# Side-chain preferences of a nanobody directed against a DUF1266 protein

The target was a DUF1266 domain-containing protein from Pseudoalteromonas, with the sequence: MHNQSEVPCVVADDATLSSEQKLWLISLSGHLSMQNGYSLNTLKHHNKNYTDESVANGNLSILGNAYGVTTKEELIETLNVFYNTSNSQVFMSCMAELTRNDLLARYYIENKSTAYQNTPIGIMSDWAGIHKFSLARCGIRAFDIGRYAFLCRCGVSVNFLTEEEAWHYLKPIGKLAQTLFISWQEYATSYVVGRCIWQKITTQETYSEPNPDFNFSHDLFEKINDTAATLQSILADDEHPWCQLDWEMDF

The starting binder was a 122-residue nanobody (VHH), with the sequence: QVQLVESGGGMVQPGGSLRLSCAASGFTFEYINMSWVRRAPGKGPEWVSTIRANDGATLYADSVKGRFTISRDNAKNTLYLQMNSLKPEDTALYYCARVNMGFFLFRRYTHWGQGTQVTVSS

Here is the predicted structure of the unmutated complex.
């Protein structure tokens, strides 16, 4: 069932969280959920075009392929890693360097070899330079937070987590998100920039053939456009939780 | 208890061929990206090849392109590396490993075996 206005039965059974608090926590996965066609009205992943078994099998594939997760223990370890945000620490370090040496920012970018600019650090530095004002507070932390929330929901869908366990993991990440960000707009920017960096890094990793026209990034361009189009779809839908819910939520 | 057991190494003349195998157990093999990594004497680990779980795409280090072929048999939970036109510089201990290609900024090997020795000498 795919109904934005409906509160799932599990939401009604949790006396410690309101229906609006539960929707808020689930909505941290909003961008990734839209890309996968998953409703935000249920903790468990649901897509009206697929059976729950098909969704669960797809979630097992996502967990394994994208995250290296095949067990409950590996899922919990992965959640802990995203909670501690190693990716955002690297981004903030790049931003701090560029901020201190603003005149030298051109030197780091323009005088670095093409090989350096294609490394994870080089890619991170380029995007940090572009977003040094809009992401000065929290960098790309929302990319880890959004994936954390999505993984909790995957965990329920594949029966690695009970629903009670999933809420146990979601409450702390929601509280963290509220202390780090001041709006859904700030959260959305942090998420999308982090995703674009990840898309470029992973596209570089899968390259195994020379690109004779110098610009083999056409596939990357389509991935970036898809990320942007997904955000546009969210913001164009005034019924979407990112557009309906106040960011200020007490947990 | 994840286990990865490599086999098929040995001594071979330059220009020869070997086929390495890696028997995997303790996890859902078909969902996990797998890599071969090698360690030459006195050197650090060197990535050789990766095969992705979702689409079967293969990637190779420049030093082995055209000579090595990675493959997998999900029914047998086995990873393979066919090595042709072997050179003395291919002499190394070869490991198979589970790899997370998109989880972090860097390629991360989560589990790997004890390795199988390949020696190429005239």
């Amino acid at each position: 069932m795919h109904n934005q206005s409906e509160v799932p039965c599990v939401v009604a059974d949790d006396a410690t969280l309101s229906s609006e608090q539960k929707l808020w926590l689930i909505s941290l996965s909003g961008h990734l959920s839209m890309q996968n066609g998953y409703s935000l009205n249920t903790l468990k992943h649901h897509n009206k075009n697929y059976t729950d078994e098909s969704v669960a099998n797809g979630n097992l594939s996502i967990l394994g392929n994208a995250y290296g997760v095949t067990t409950k223990e590996e899922l919990i370890e992965t959640l802990n890693v995203f909670y501690n945000t190693s990716n955002s620490q690297v981004f903030m370090s790049c931003m701090a360097e560029l901020t201190r040496n603003d005149l030298l920012a051109r030197y780091y970018i323009e005088n670095k070899s093409t090989a350096y600019q294609n490394t994870p650090i080089g890619i991170m530095s380029d995007w940090a330079g572009i977003h040094k004002f809009s992401l000065a507070r929290c960098g790309i932390r929302a990319f880890d937070i959004g994936r954390y929330a999505f993984l909790c929901r995957c965990g329920v869908s594949v029966n690695f987590l009970t629903e009670e366990e999933a809420w146990h993991y979601l409450k702390p990440i929601g509280k963290l998100a509220q202390t780090l960000f001041i709006s859904w707009q700030e959260y959305a920017t942090s998420y999308v920039v982090g995703r674009c960096i990840w898309q470029k890094i992973t596209t570089q990793e899968t390259y195994s053939e020379p690109n004779p026209d110098f610009n083999f990034s056409h596939d990357l361009f389509e991935k970036i456009n898809d990320t942007a189009a997904t955000l546009q779809s969210i913001l164009a839908d005034d019924e979407h939780p990112w557009c309906q819910l106040d960011w200020e939520m007490d947990f | 208890q994840v286990q990865l057991v490599e086999s098929g190494g040995g001594m071979v003349q330059p220009g020869g061929s070997l086929r390495l195998s890696c028997a995997a157990s303790g996890f859902t093999f078909e969902y996990i990206n797998m890599s071969w990594v090698r360690r030459a004497p006195g050197k650090g680990p060197e990535w050789v090849s990766t095969i992705r779980a979702n689409d079967g795409a293969t990637l190779y280090a420049d030093s082995v392109k055209g000579r090595f072929t990675i493959s997998r048999d999900n029914a047998k939970n086995t990873l393979y590396l066919q090595m042709n036109s072997l050179k003395p510089e291919d002499t190394a201990l070869y490991y198979c490993a589970r790899v997370n290609m998109g989880f972090f900024l860097f390629r991360r090997y989560t589990h790997w075996g004890q390795g199988t020795q390949v020696t190429v000498s005239s």

The site was largely helical. The binder's first complementarity-determining region (CDR1) lay along target residues Leu60 to Thr70, where a helix ran into a short loop. CDR2 approached the target's Asn65, while CDR3 reached a hydrophobic patch around Tyr67, Val81 and Phe82 and the acidic residues Glu74 and Glu77. Numbering is sequential along each chain and follows no antibody scheme.

All structures, and every gain, loss or lack of change in binding, were estimated by computation rather than measured. Each mutant was compared with the parent sequence, meaning the best design up to that point, and its mutations were carried forward only where stated.

## 1. p.Met101Pro

If p.Met101Pro were introduced, binding would be expected to suffer. Met101, in CDR3, had only grazed the target's Thr202 and Glu205, and the mutant could not be placed reliably. With so little side-chain contact to lose, the cost may have come from proline restricting the loop and removing a backbone NH.

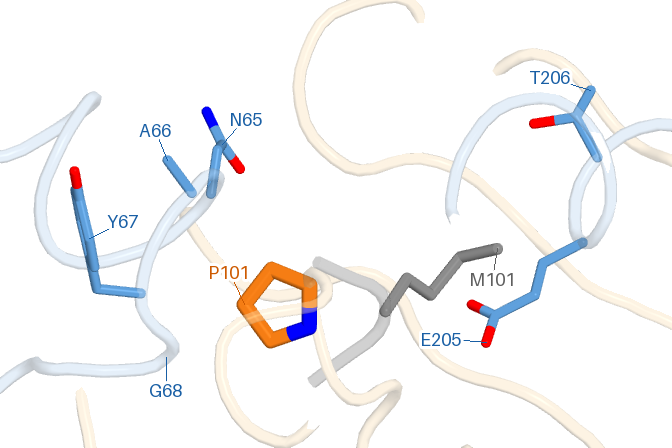
p.Met101Pro near target Asn65 to Gly68 and Glu205, with the old side chain gray, the new one orange and target residues blue. The close-ups each come from a single predicted structure, whose polar contacts are dashed; the description keeps to bonds found in a majority of the models.

## 2. p.Asn33His and p.Leu105Tyr

For predicted binding, p.Asn33His with p.Leu105Tyr was beneficial. In CDR1, His33 kept the hydrogen bond to the backbone of target Asn65 and added packing against that residue. In CDR3, Tyr105 lay against target Pro120, whereas leucine had met Asn87 and Met124. Nearby, binder Met101 gained packing with target Ala66, and binder Gly102 exchanged a hydrogen bond to Trp198 for one to the Ala66 backbone. Neither mutation could be credited separately, and both entered the parent sequence.

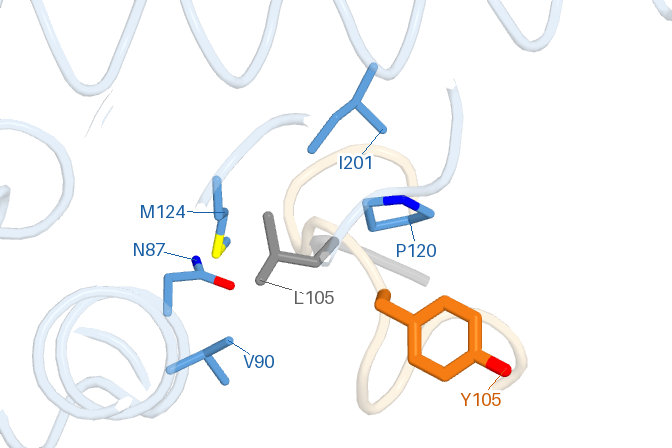
p.Leu105Tyr with target Asn87, Val90, Pro120, Met124 and Ile201.

## 3. p.Arg108Asp

Relative to the parent sequence, p.Arg108Asp weakened the modelled association. Arg108 of CDR3, paired with target Glu77 at the start, by now formed a salt bridge with Glu205. Aspartate found no lasting partner, plausibly because a short, negative side chain was repelled by this acidic surface.

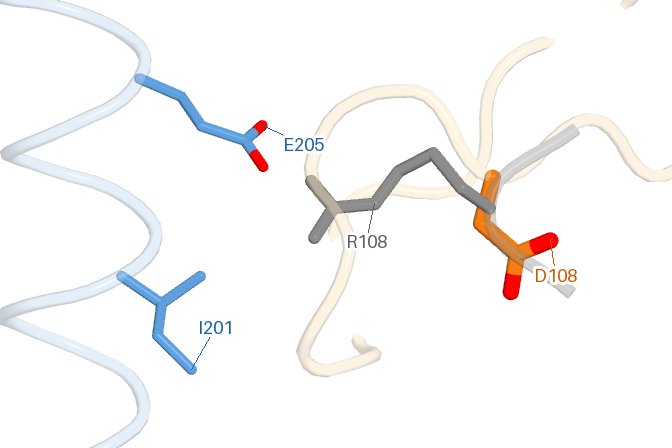
p.Arg108Asp beside target Ile201 and Glu205.

## 4. p.Tyr31Gln and p.Phe106Ile

Following p.Tyr31Gln and p.Phe106Ile, the complex was predicted to be much less stable. Tyr31 of CDR1 had rested on target Leu60 and Ser61 while its backbone hydrogen-bonded to Asn65, and Phe106 of CDR3 had contacted target Val90. No dependable arrangement emerged for the mutant, so the loss of either aromatic ring could have been responsible.

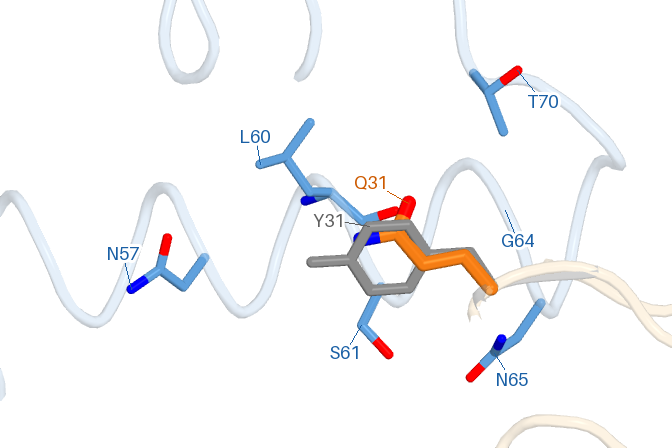
p.Tyr31Gln superimposed on the parent's pose, near target Leu60, Ser61 and Asn65.

## 5. p.Asn100Met and p.Phe103Glu

When p.Asn100Met and p.Phe103Glu were applied to CDR3, computed binding went down. Met100 still leaned on target Tyr67 but lacked asparagine's hydrogen bond to its backbone. Glu103 replaced packing against target Val81 and Phe82 with a hydrogen bond to Asn87 and a salt bridge to Arg147, and binder Gly102 lost its bonds to Ala66 and Arg147. The new polar contacts apparently did not repay these losses, perhaps because stripping water from a carboxylate is costly.

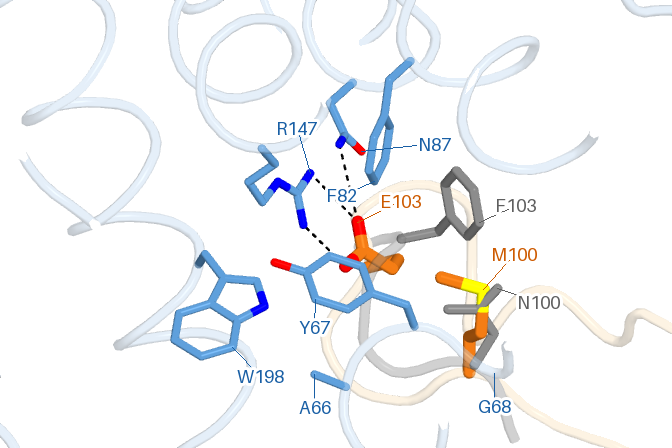
p.Phe103Glu and p.Asn100Met among target Tyr67, Phe82, Asn87 and Arg147.

## 6. p.Thr28Ser and p.Arg108Trp

Compared with the parent sequence, p.Thr28Ser with p.Arg108Trp made the predicted interaction weaker. Ser28 in CDR1 touched target Thr70 as threonine had, while Trp108 gave up the salt bridge to target Glu205 and settled against nothing else. Position 108 was therefore the likelier cause, although the mutations were not separated.

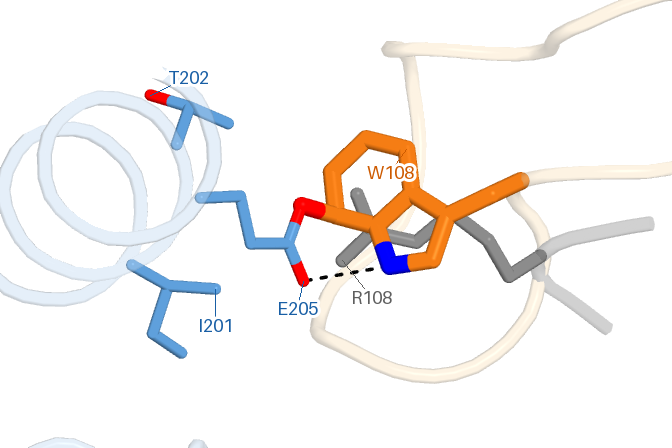
p.Arg108Trp with target Ile201, Thr202 and Glu205.

## 7. p.Tyr31Trp and p.Arg98Lys

Were p.Tyr31Trp and p.Arg98Lys made together, binding would be expected to be compromised. At the base of CDR3, Lys98 reproduced arginine's salt bridge to target Glu74 and its hydrogen bond to the Gly68 backbone. Trp31 retained the contacts with target Ser61 and Asn65 but no longer met Leu60. The larger ring may have fitted the helix less well, though a cost from lysine could not be excluded.

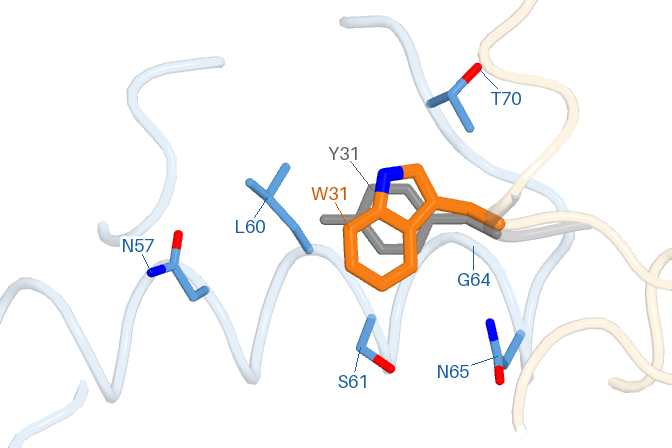
p.Tyr31Trp beside target Leu60, Ser61 and Asn65.

## 8. p.Asn100Pro

For modelled binding, p.Asn100Pro was severely harmful. Binder Asn100 had lain against target Tyr67 and hydrogen-bonded to its backbone, whereas the mutant's position on the target was uncertain. Proline cannot donate a hydrogen bond, and its ring may also have distorted the adjoining stretch of CDR3.

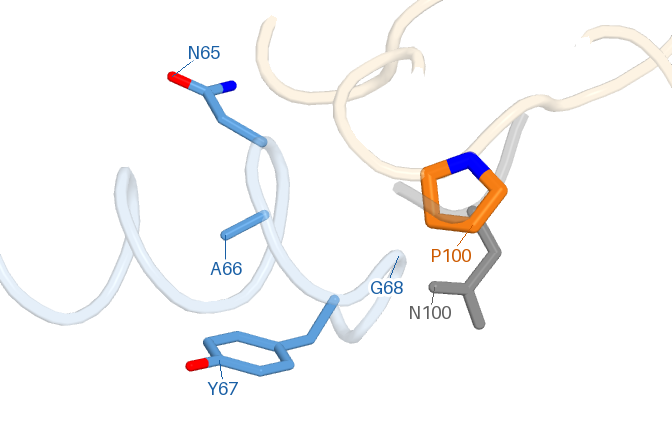
p.Asn100Pro overlaid on the parent's pose, with target Asn65 to Gly68.

## 9. p.Ala53Ser and p.Gly102Val

Relative to the parent sequence, p.Ala53Ser with p.Gly102Val loosened the computed association. Ser53 in CDR2 hydrogen-bonded to target Asn65, which alanine had only brushed. Val102 gained packing against target Tyr67 and Phe82, but its backbone bonded to Asn87 in place of Ala66 and Arg147. The branched side chain may have pushed CDR3 off those anchors, although its effect was not isolated.

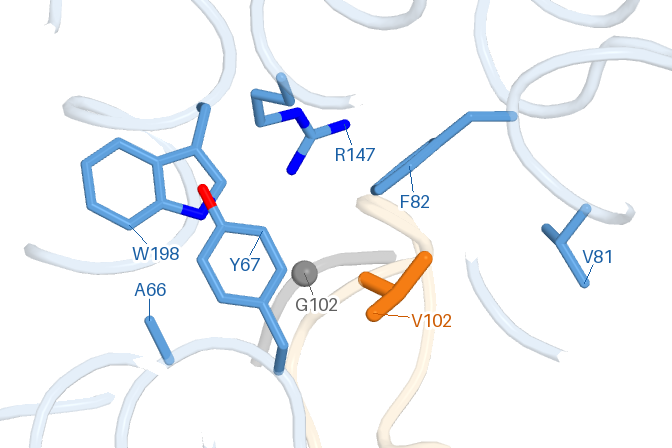
p.Gly102Val among target Ala66, Tyr67, Phe82 and Arg147.

## 10. p.Phe27Met

After p.Phe27Met, the modelled complex was less stable. Both side chains made only marginal contact with target Thr70, so direct contacts did not explain the result. Binder Tyr31, Leu59 and Met101 all lost interactions, suggesting that Phe27 acted indirectly, perhaps by supporting the shape of CDR1.

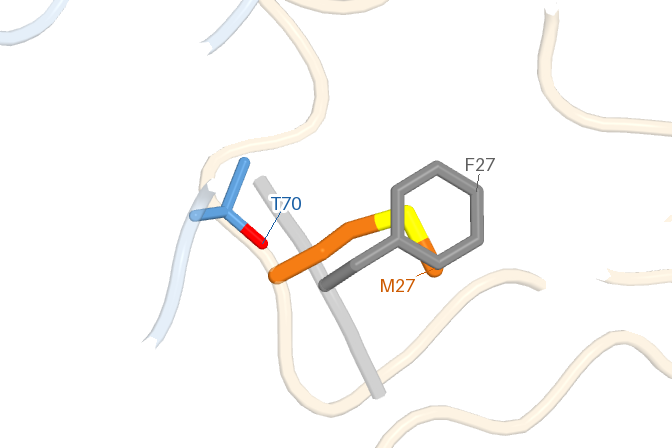
p.Phe27Met near target Thr70.

## 11. p.Tyr31Ser and p.Asn54Ser

With p.Tyr31Ser and p.Asn54Ser applied, predicted binding fell sharply. The mutant gave no trustworthy model of the complex. Asn54 of CDR2 had scarcely reached target Asn65 in the parent, so suspicion fell mainly on position 31, where serine was probably too small to cover target Leu60 and Ser61.

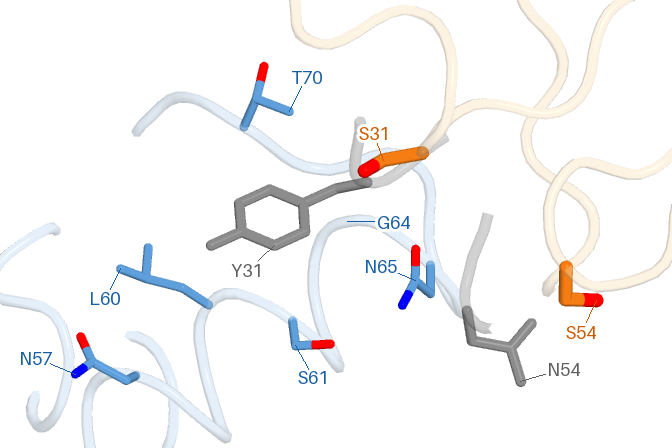
p.Tyr31Ser and p.Asn54Ser with target Leu60, Ser61 and Asn65.

## 12. p.Tyr31Thr

Against the parent sequence, p.Tyr31Thr made the computed interaction far weaker. Again the binder could not be positioned with confidence, and here a change at position 31 alone sufficed. A short, branched side chain presumably could not replace the broad face that tyrosine presented to target Leu60 and Ser61.

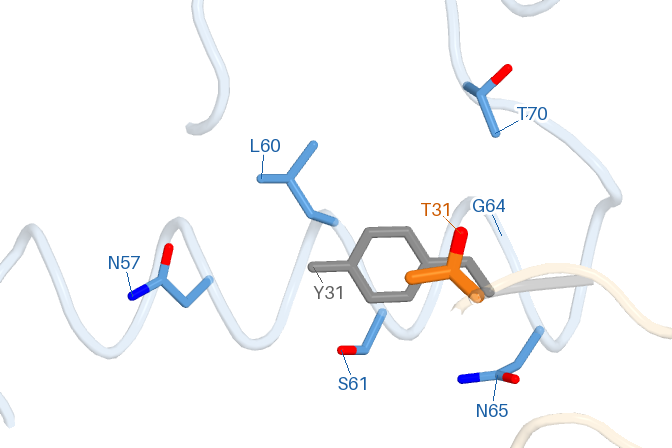
p.Tyr31Thr near target Leu60, Ser61, Gly64 and Asn65.

## 13. p.Gly102Ala

If p.Gly102Ala were made, binding would be expected to improve. Ala102 preserved glycine's backbone hydrogen bonds to target Ala66 and Arg147 and added packing against Tyr67. Binder Thr28 also gained a backbone hydrogen bond to target Thr70. A methyl group seemed small enough to fill the space without the rearrangement seen in the valine mutant. This mutation joined the parent sequence.

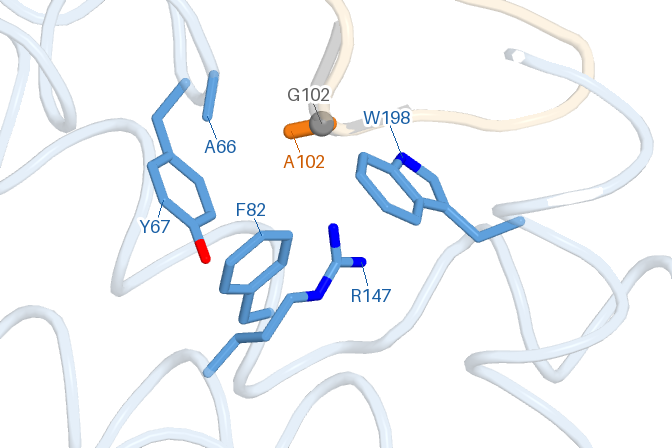
p.Gly102Ala among target Ala66, Tyr67, Phe82, Arg147 and Trp198.

## 14. p.Ile32Gln

For predicted binding, p.Ile32Gln was highly detrimental. Ile32 of CDR1 had nestled against target Gly64, Gly68 and Thr70. Glutamine kept the Thr70 contact and hydrogen-bonded to the Gly64 backbone, but the packing on the glycines disappeared, and binder Thr28 came away from Thr70. Glycines leave the main chain exposed, and this surface apparently suited close nonpolar packing better than a flexible amide.

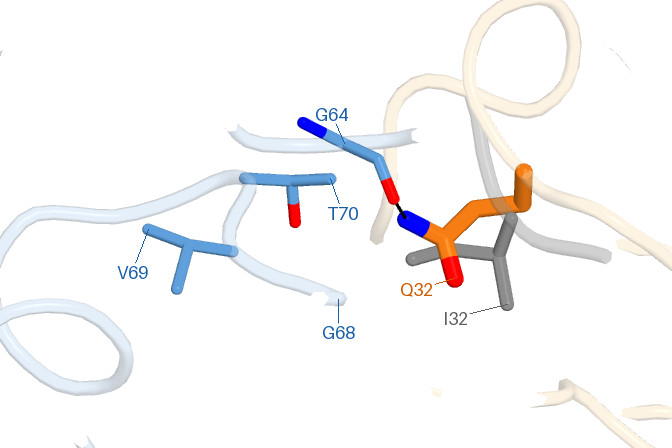
p.Ile32Gln with target Gly64, Gly68, Val69 and Thr70.

## 15. p.Arg108Tyr

Relative to the parent sequence, p.Arg108Tyr left the modelled association essentially unaltered. Tyrosine lost the salt bridge and merely skimmed target Glu205 and Tyr207. The bridge thus appeared dispensable, and its loss alone was unlikely to explain the aspartate and tryptophan mutants. The contacts did not reveal why tyrosine was tolerated. Arginine was retained.

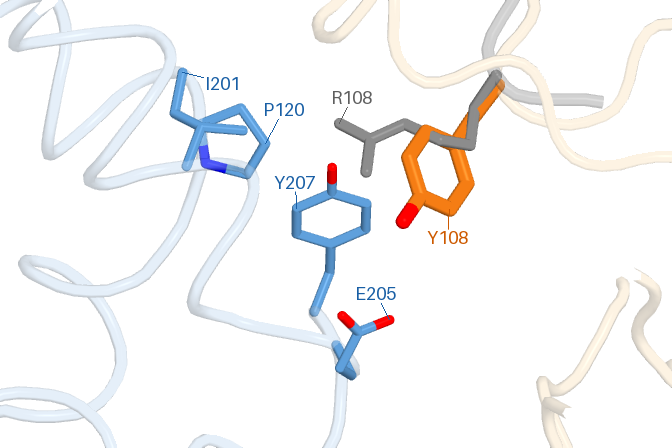
p.Arg108Tyr beside target Pro120, Ile201, Glu205 and Tyr207.

## 16. p.Tyr31Lys

Following p.Tyr31Lys, the complex was computed to be less stable. Lys31 maintained the backbone bonds to target Asn65 and hydrogen-bonded to Ser61, but no longer packed against Leu60 or Ser61. The penalty was milder than with threonine, possibly because the longer side chain could still reach the helix.

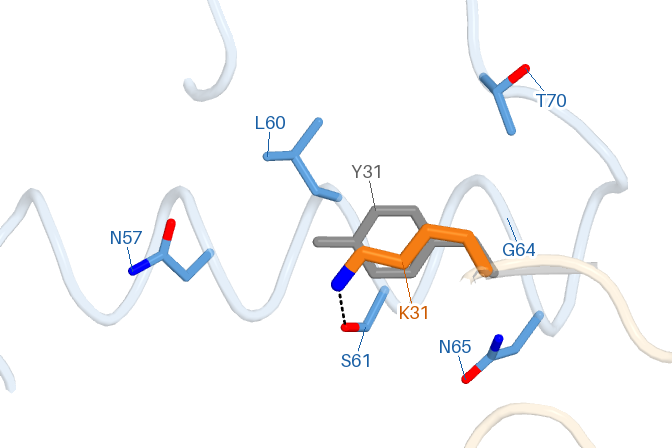
p.Tyr31Lys with target Leu60, Ser61 and Asn65.

## 17. p.Asn100Ser and p.Phe104Pro

When p.Asn100Ser and p.Phe104Pro were applied, predicted binding went up. Ser100 conserved the hydrogen bond to the backbone of target Tyr67. In the parent, Phe104 of CDR3 had contacted a broad target surface including Met124, Ile140, Phe143, Trp198 and Ile201, whereas Pro104 sat against Trp198, Ile201 and Thr202.

The binder also shifted, bringing framework Trp47 and CDR2 residues Thr50 and Arg52 onto target Pro210, Pro212 and Phe216, respectively. Proline may have favored a loop shape that allowed this wider footprint, but neither mutation was tested alone. Both were kept.

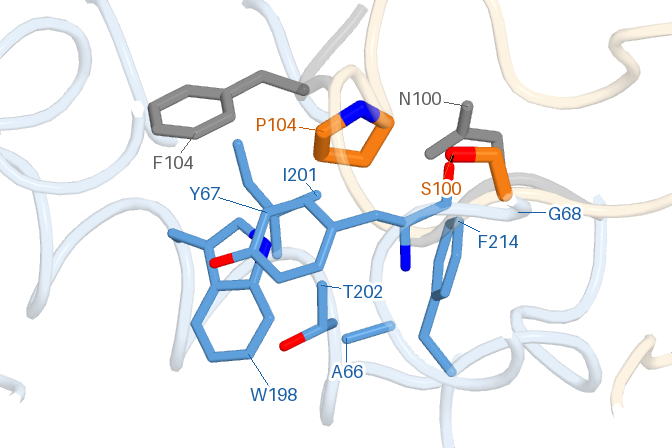
p.Phe104Pro and p.Asn100Ser among target Tyr67, Trp198, Ile201 and Thr202.

## The resulting design and the preferences of the site

The best design overall had the sequence: QVQLVESGGGMVQPGGSLRLSCAASGFTFEYIHMSWVRRAPGKGPEWVSTIRANDGATLYADSVKGRFTISRDNAKNTLYLQMNSLKPEDTALYYCARVSMAFPYFRRYTHWGQGTQVTVSS

It combined p.Asn33His, p.Asn100Ser, p.Gly102Ala, p.Phe104Pro and p.Leu105Tyr. Its predicted binding was far better than that of the starting nanobody, and its interface was modelled with confidence.

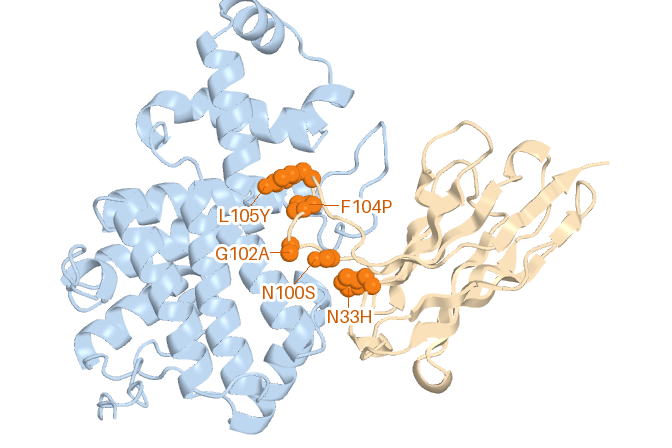
The whole final complex, with the target pale blue, the binder pale orange and side chains that differ from the start as orange spheres.

In CDR1, the predictions favored tyrosine at position 31, against target Leu60 and Ser61, and nonpolar isoleucine at 32, over target Gly64 and Gly68. Phenylalanine was preferred to methionine at 27 despite making little direct contact.

In CDR3, they favored a small hydrogen-bonding residue at 100 for the backbone of target Tyr67, and alanine at 102, which added packing while preserving bonds to target Ala66 and Arg147. The best design also placed Arg98 against target Glu74, Met101 and Pro104 against target Trp198 and Thr202, and Phe103 on target Val81 and Phe82. Binder His33 and Tyr105, like Ser100 and Pro104, were supported only as a pair. Position 108 accepted arginine or tyrosine.

The predictions disfavored every mutant lacking Tyr31, as well as glutamine at 32, proline at 100 or 101, and aspartate at 108. Less certainly, because each came with another mutation, they disfavored methionine at 100, valine at 102, glutamate at 103 and tryptophan at 108. Overall, they favored adding close packing while keeping the hydrogen bonds to the target backbone from Asn65 to Gly68, and did not reward trading hydrophobic contact for new polar bonds.